# Mutations in a minibinder against an HTH domain protein

The target is a DNA binding HTH domain-containing protein from Pseudomonadota.

Target sequence: MLNAYNLHPDPAATLQLVGLQAADVERELILATLRATHGNRTHAAAILAISIRTLRNKLHEYLEYGIDVPPPHDAGKSDEA

Starting binder sequence: LSPRQRRQLRRLRRILAALRRRIVRRNREEAAAAGGGEEAMALLAWKTSMLGIAFDAFHRRVSRRIRAQ

However plausible they look, the structures and binding effects described here are computed, not measured.

## 1. R11->M

The mutation R11->M gives a predicted loss against the starting design, which remains the parent sequence. R11 sits in the binder's first helix and has no lasting contact with the target. Methionine keeps a long, flexible side chain but drops the positive charge, and the variant cannot be placed reliably on the target. No broken contact accounts for the loss.

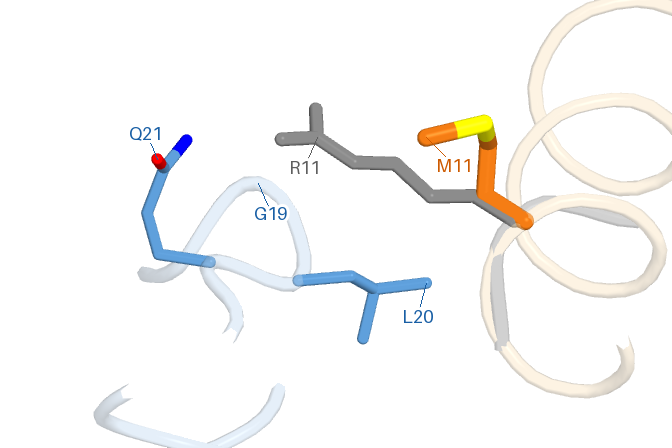
R11->M laid onto the parent's pose near target G19, L20 and Q21, with the old side chain in gray, the new one in orange and target residues in blue. The close-ups each come from a single predicted structure, whose polar contacts are dashed; the discussion ignores those that don't recur across predictions.

## 2. R11->Y

R11->Y comes out behind in the prediction and is not kept. Tyrosine offers an aromatic ring and a hydroxyl, useful where a partner surface can receive them. The arginine it replaces has no settled partner, however, and the variant's placement is too uncertain to show one for the ring.

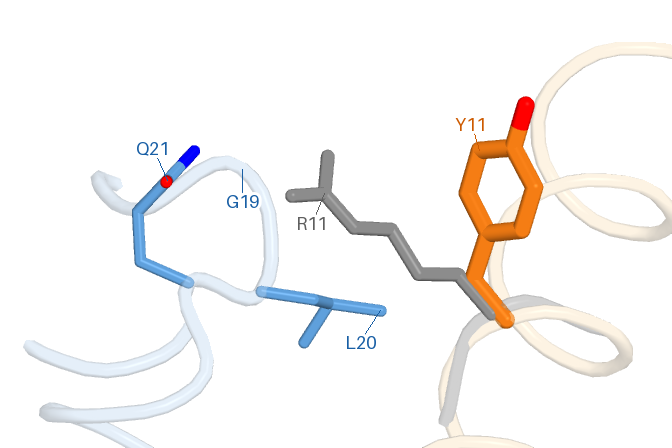
R11->Y overlaid on the parent's pose, with target G19, L20 and Q21.

## 3. R11->L

R11->L is expected to hurt binding, so the parent sequence stands. Leucine, like arginine, is comfortable in a helix, which makes poor helix formation an unlikely cause. A hydrophobic side chain generally pays off when it is buried, and here no dependable binding arrangement emerges to suggest burial.

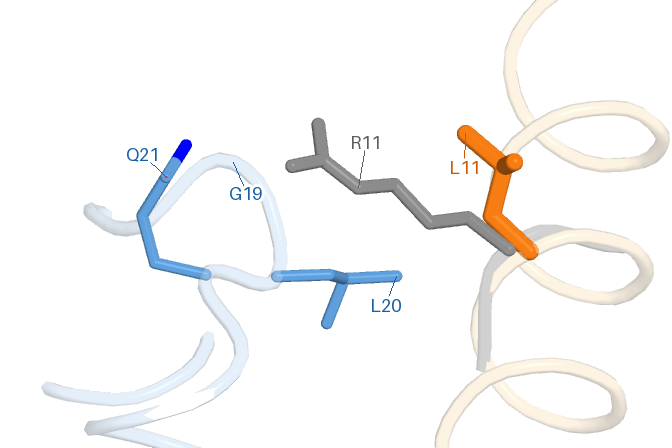
R11->L set onto the parent's pose beside target G19, L20 and Q21.

## 4. W46->V

A predicted loss follows from W46->V, and tryptophan stays. In the binder's second helix, W46 rests against target H43 and I47. Valine is much shorter and branches at its beta carbon, and with it the binder has no well-defined position. The broad tryptophan ring probably covers this patch in a way that a smaller side chain cannot.

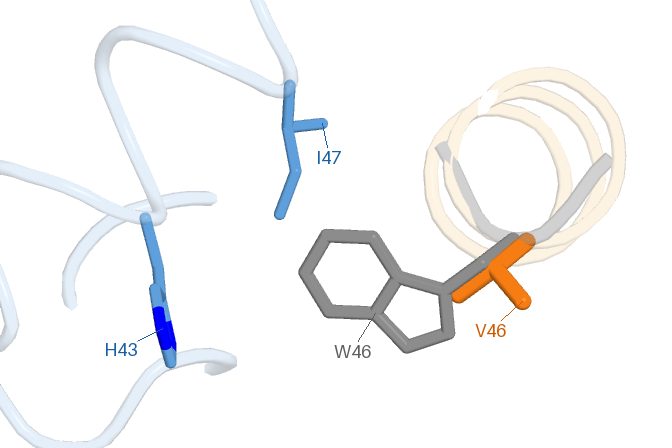
W46->V laid onto the parent's pose, with target H43 and I47.

## 5. M50->I

M50->I falls behind the parent sequence in the prediction and is dropped. Binder M50, one helical turn from W46, lies against target I47. Isoleucine is similar in size and also hydrophobic, yet the modelled complex becomes unreliable. Shape may be what matters: unbranched methionine can bend to fit a surface, whereas isoleucine holds its bulk near the backbone.

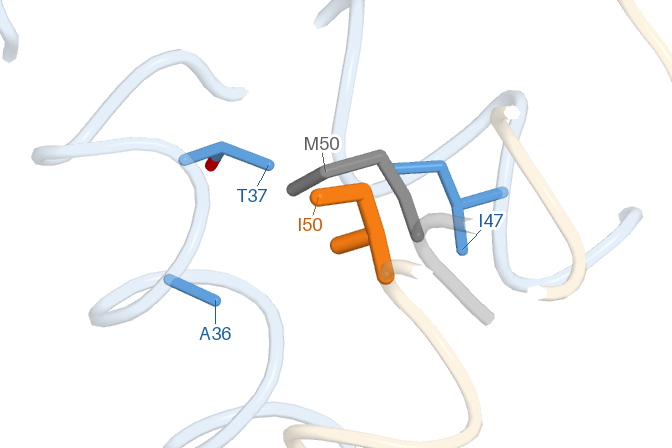
M50->I with target A36, T37 and I47.

## 6. R11->F

With R11->F the result is a predicted loss, and the parent sequence is unchanged. Phenylalanine puts a wholly nonpolar ring where arginine makes no persistent target contact. The variant finds no convincing fit, so the contacts leave this result unexplained.

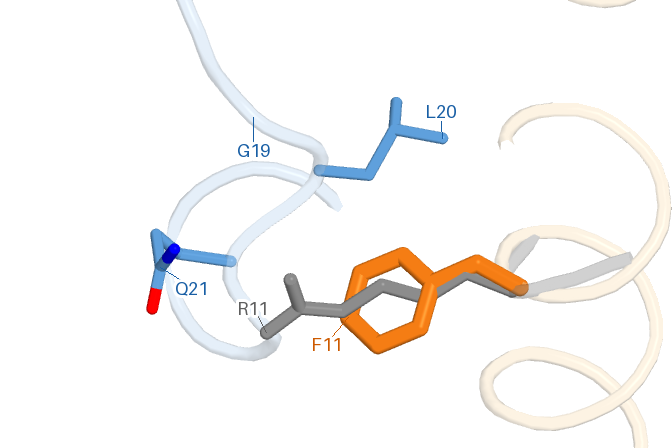
R11->F superimposed on the parent's pose near target G19, L20 and Q21.

## 7. W46->Y

W46->Y is expected to hurt and is not carried forward. Tyrosine preserves aromatic character at the position facing target H43 and I47, but it has a single ring where tryptophan has a fused pair. The binder's placement becomes doubtful, suggesting that aromatic character alone is insufficient here.

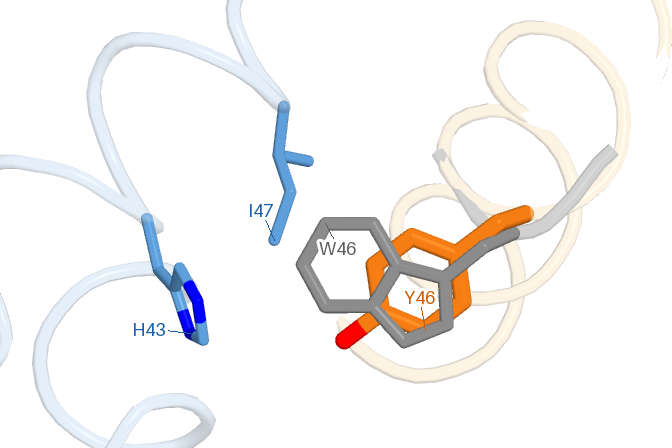
W46->Y with target H43 and I47.

## 8. W46->H

The prediction puts W46->H behind, so W46 is retained. Histidine, like tryptophan, has a ring nitrogen that can donate a hydrogen bond, but it offers target H43 and I47 much less nonpolar surface. No trustworthy pose results. Taken with valine and tyrosine, this points to the size and shape of the tryptophan ring as the likely requirement.

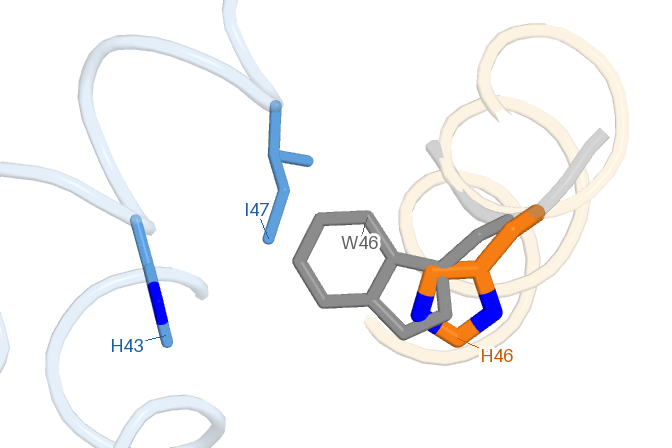
W46->H overlaid on the parent's pose, with target H43 and I47.

## 9. N27->V

N27->V brings a predicted loss and is set aside. From the binder's first helix, N27 forms a hydrogen bond to the backbone of target I47. Valine's side chain cannot make that bond, and the variant has no clear seat on the target. A directional polar contact may help hold this particular parent sequence in register.

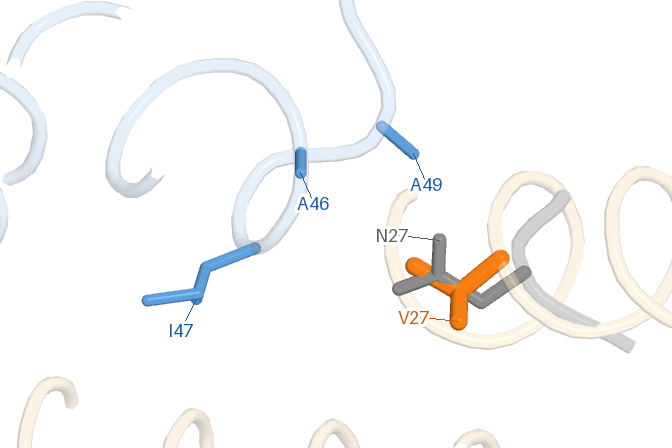
N27->V laid onto the parent's pose, with target A46, I47 and A49.

## 10. P3->A

P3->A comes out behind in the prediction, and proline remains. P3 lies at the start of the binder's first helix, without a stable target contact. Alanine usually favors helices, but proline is well tolerated in a first turn, where its missing backbone NH costs little. The alanine variant is placed with little certainty, and the contacts do not say why.

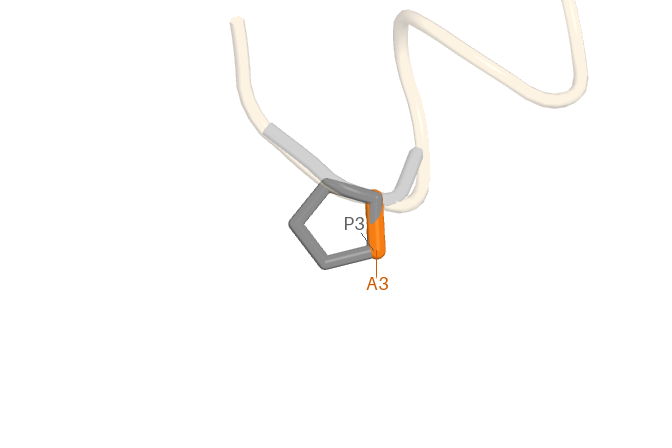
P3->A set onto the parent's pose, with no target residue near enough to draw.

## 11. N27->L

For N27->L the outcome is a predicted loss, leaving the parent sequence as it is. Leucine roughly matches asparagine's shape but has methyl groups in place of the amide, so the side-chain hydrogen bond to the target I47 backbone cannot form. The pose is again uncertain. Since leucine suits helices better than valine does, the missing bond is a likelier shared cause than helix strain in this background.

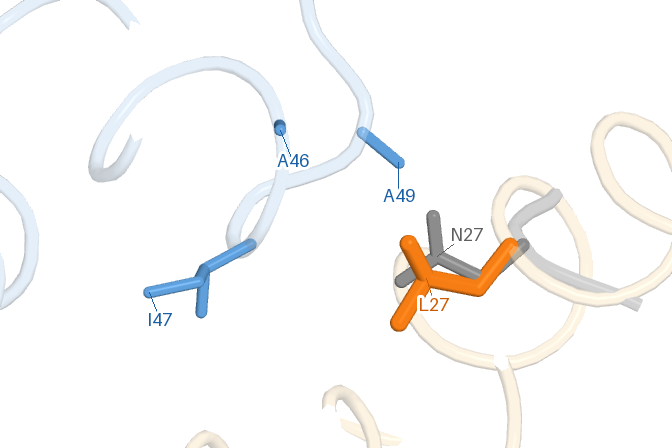
N27->L overlaid on the parent's pose beside target A46, I47 and A49.

## 12. R11->W

R11->W is expected to hurt, and arginine is kept. Even the largest aromatic side chain yields no reliable complex at this position, where arginine itself has no regular partner. Methionine, tyrosine, leucine, phenylalanine and tryptophan all remove a charge and add hydrophobic surface. One reading is that binder position 11 prefers a polar, solvent-facing residue, although no target contact establishes this.

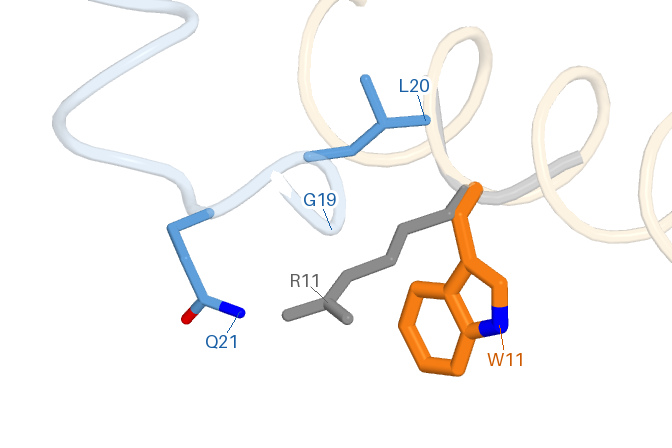
R11->W laid onto the parent's pose, with target G19, L20 and Q21.

## 13. A57->E

A57->E gives a large predicted gain. A57, in the binder's second helix, has no sustained contact with the target, while the longer, negatively charged glutamate reaches target R35 and forms a salt bridge.

The local charges suggest why this matters. In the starting design, binder R61 lies close to target R35, bringing positive charges together. A glutamate one helical turn from R61 can attract the target arginine and may also soften that repulsion. The parent sequence now carries A57->E.

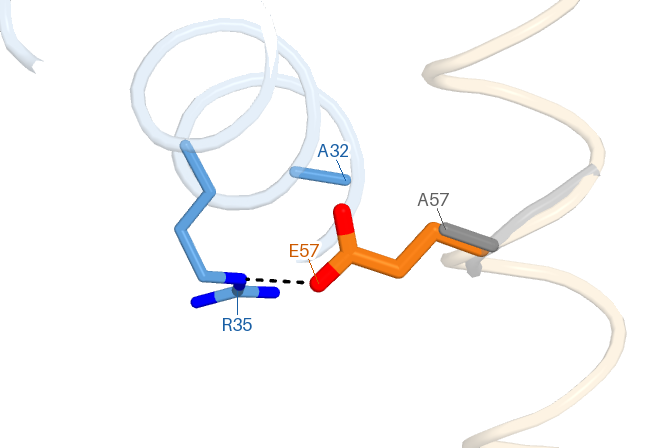
A57->E with target A32 and R35, the old binder laid onto the new pose.

## 14. F58->W

F58->W comes out far ahead in the prediction. In the binder's second helix, F58 lies against target V25 and E28. Tryptophan keeps those contacts, extends to target L29 and forms a hydrogen bond to the backbone of target V25. Its indole supplies both a wider surface and an NH donor, which the phenylalanine ring lacks.

The binder also shifts, and more of its first helix engages: binder L12 and L16 meet target V25, and binder I15 meets target A22. The gain plausibly reflects this broader hydrophobic interface as well as the ring itself. In the shifted pose, binder E57 rests against target A32, and its salt bridge is no longer seen. The parent sequence becomes A57->E + F58->W.

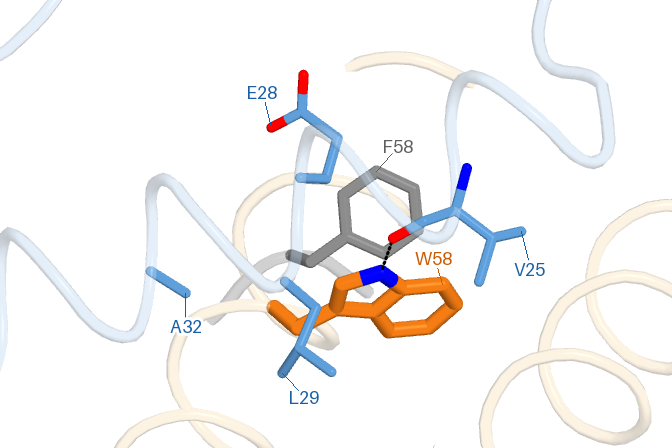
F58->W with target V25, E28, L29 and A32.

## 15. Q8->D

Against the updated parent sequence, Q8->D is a predicted loss and is not adopted. Q8, early in the binder's first helix, only grazes G19 and L20 in a target loop, and the shorter aspartate makes no consistent contact. Losing so light a touch may not be the whole explanation. Aspartate also adds a negative charge and is a poorer helix former than glutamine, either of which could contribute.

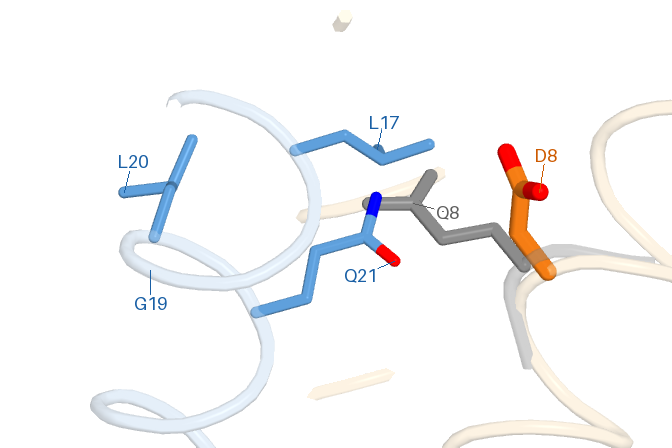
Q8->D with target L17, G19, L20 and Q21.

## 16. N27->I

N27->I comes out about level in the prediction, and the parent sequence keeps asparagine. The hydrogen bond to the backbone of target I47 disappears, isoleucine finds no lasting partner, and the binder takes a different pose.

Valine and leucine at this position are predicted losses, but their parent sequence lacks E57 and W58. The broader interface may make the hydrogen bond dispensable. Because both the side chain and the background differ, these trials cannot separate that explanation from a tolerance specific to isoleucine.

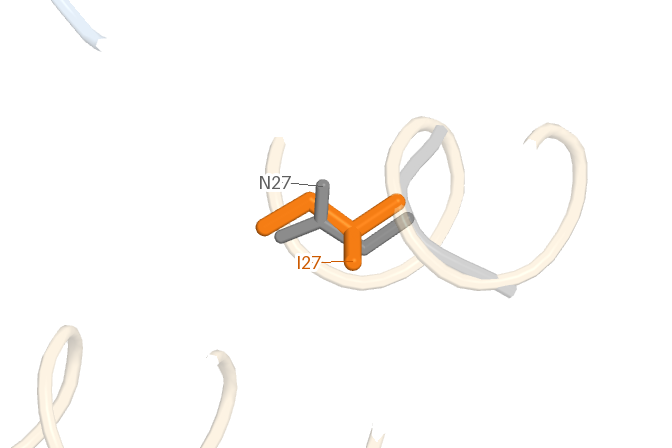
N27->I with the old binder laid onto the new pose and no target residue close enough to draw.

## 17. R65->V

R65->V leaves predicted binding essentially unchanged and is not taken up. Near the end of the binder's second helix, R65 forms a salt bridge with target E28 but also sits near the positive charge of target R27. Valine removes both the attraction and the repulsion, and merely brushes target L20. Meanwhile binder R61 takes over the pairing with target E28. These changes appear to cancel, a reminder that a neighboring residue can replace a lost salt bridge.

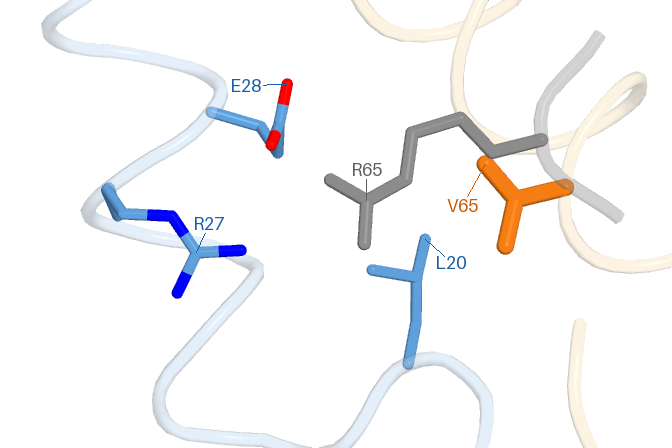
R65->V with target L20, R27 and E28.

## The best design and what the target favors

The best design overall is A57->E + F58->W, which comes out far ahead of the start in the prediction and has a confidently modelled interface.

Final binder sequence: LSPRQRRQLRRLRRILAALRRRIVRRNREEAAAAGGGEEAMALLAWKTSMLGIAFDEWHRRVSRRIRAQ

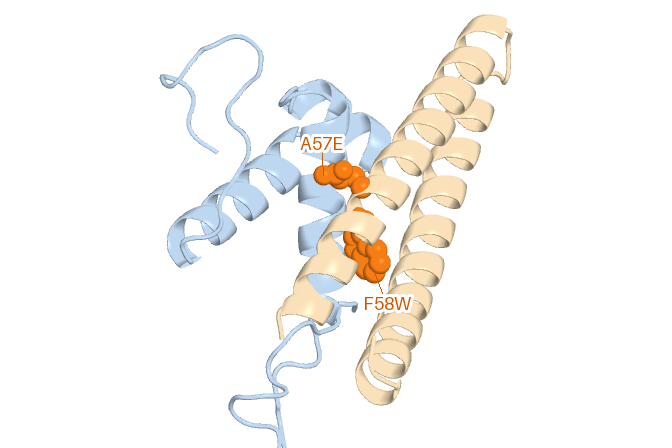
The whole final complex, with the target in pale blue, the binder in pale orange and the changed side chains, E57 and W58, as orange spheres.

The predictions favor a binder that lays hydrophobic side chains from both helices along the target. Around target V25 and L29, they prefer tryptophan at binder position 58, where it combines a broad ring with a hydrogen bond to the target backbone. Aliphatic binder residues L12, I15, L16 and L19 line the same region. Further along, binder A54 fits against target A32 and T33, and binder W46, K47, M50 and L51 gather around target I47, with binder I23 against target L48. Among the side chains tried, the large tryptophan ring is favored at position 46 and flexible methionine at position 50.

For polar positions, the predictions favor glutamate over alanine at binder position 57, near target A32 and R35, although its salt bridge depends on the pose. Asparagine at binder position 27 supplies a hydrogen bond to the target backbone that seems to matter more when the rest of the interface is sparse. Binder position 65, facing mixed charges, accepts arginine or valine about equally.

The changes to avoid in the binder, as far as these predictions go, are smaller side chains at 46, isoleucine at 50, aspartate at 8, alanine at 3, and hydrophobic or aromatic replacements for R11. Positions 3 and 11 show that a residue without a lasting target contact is not necessarily free to change.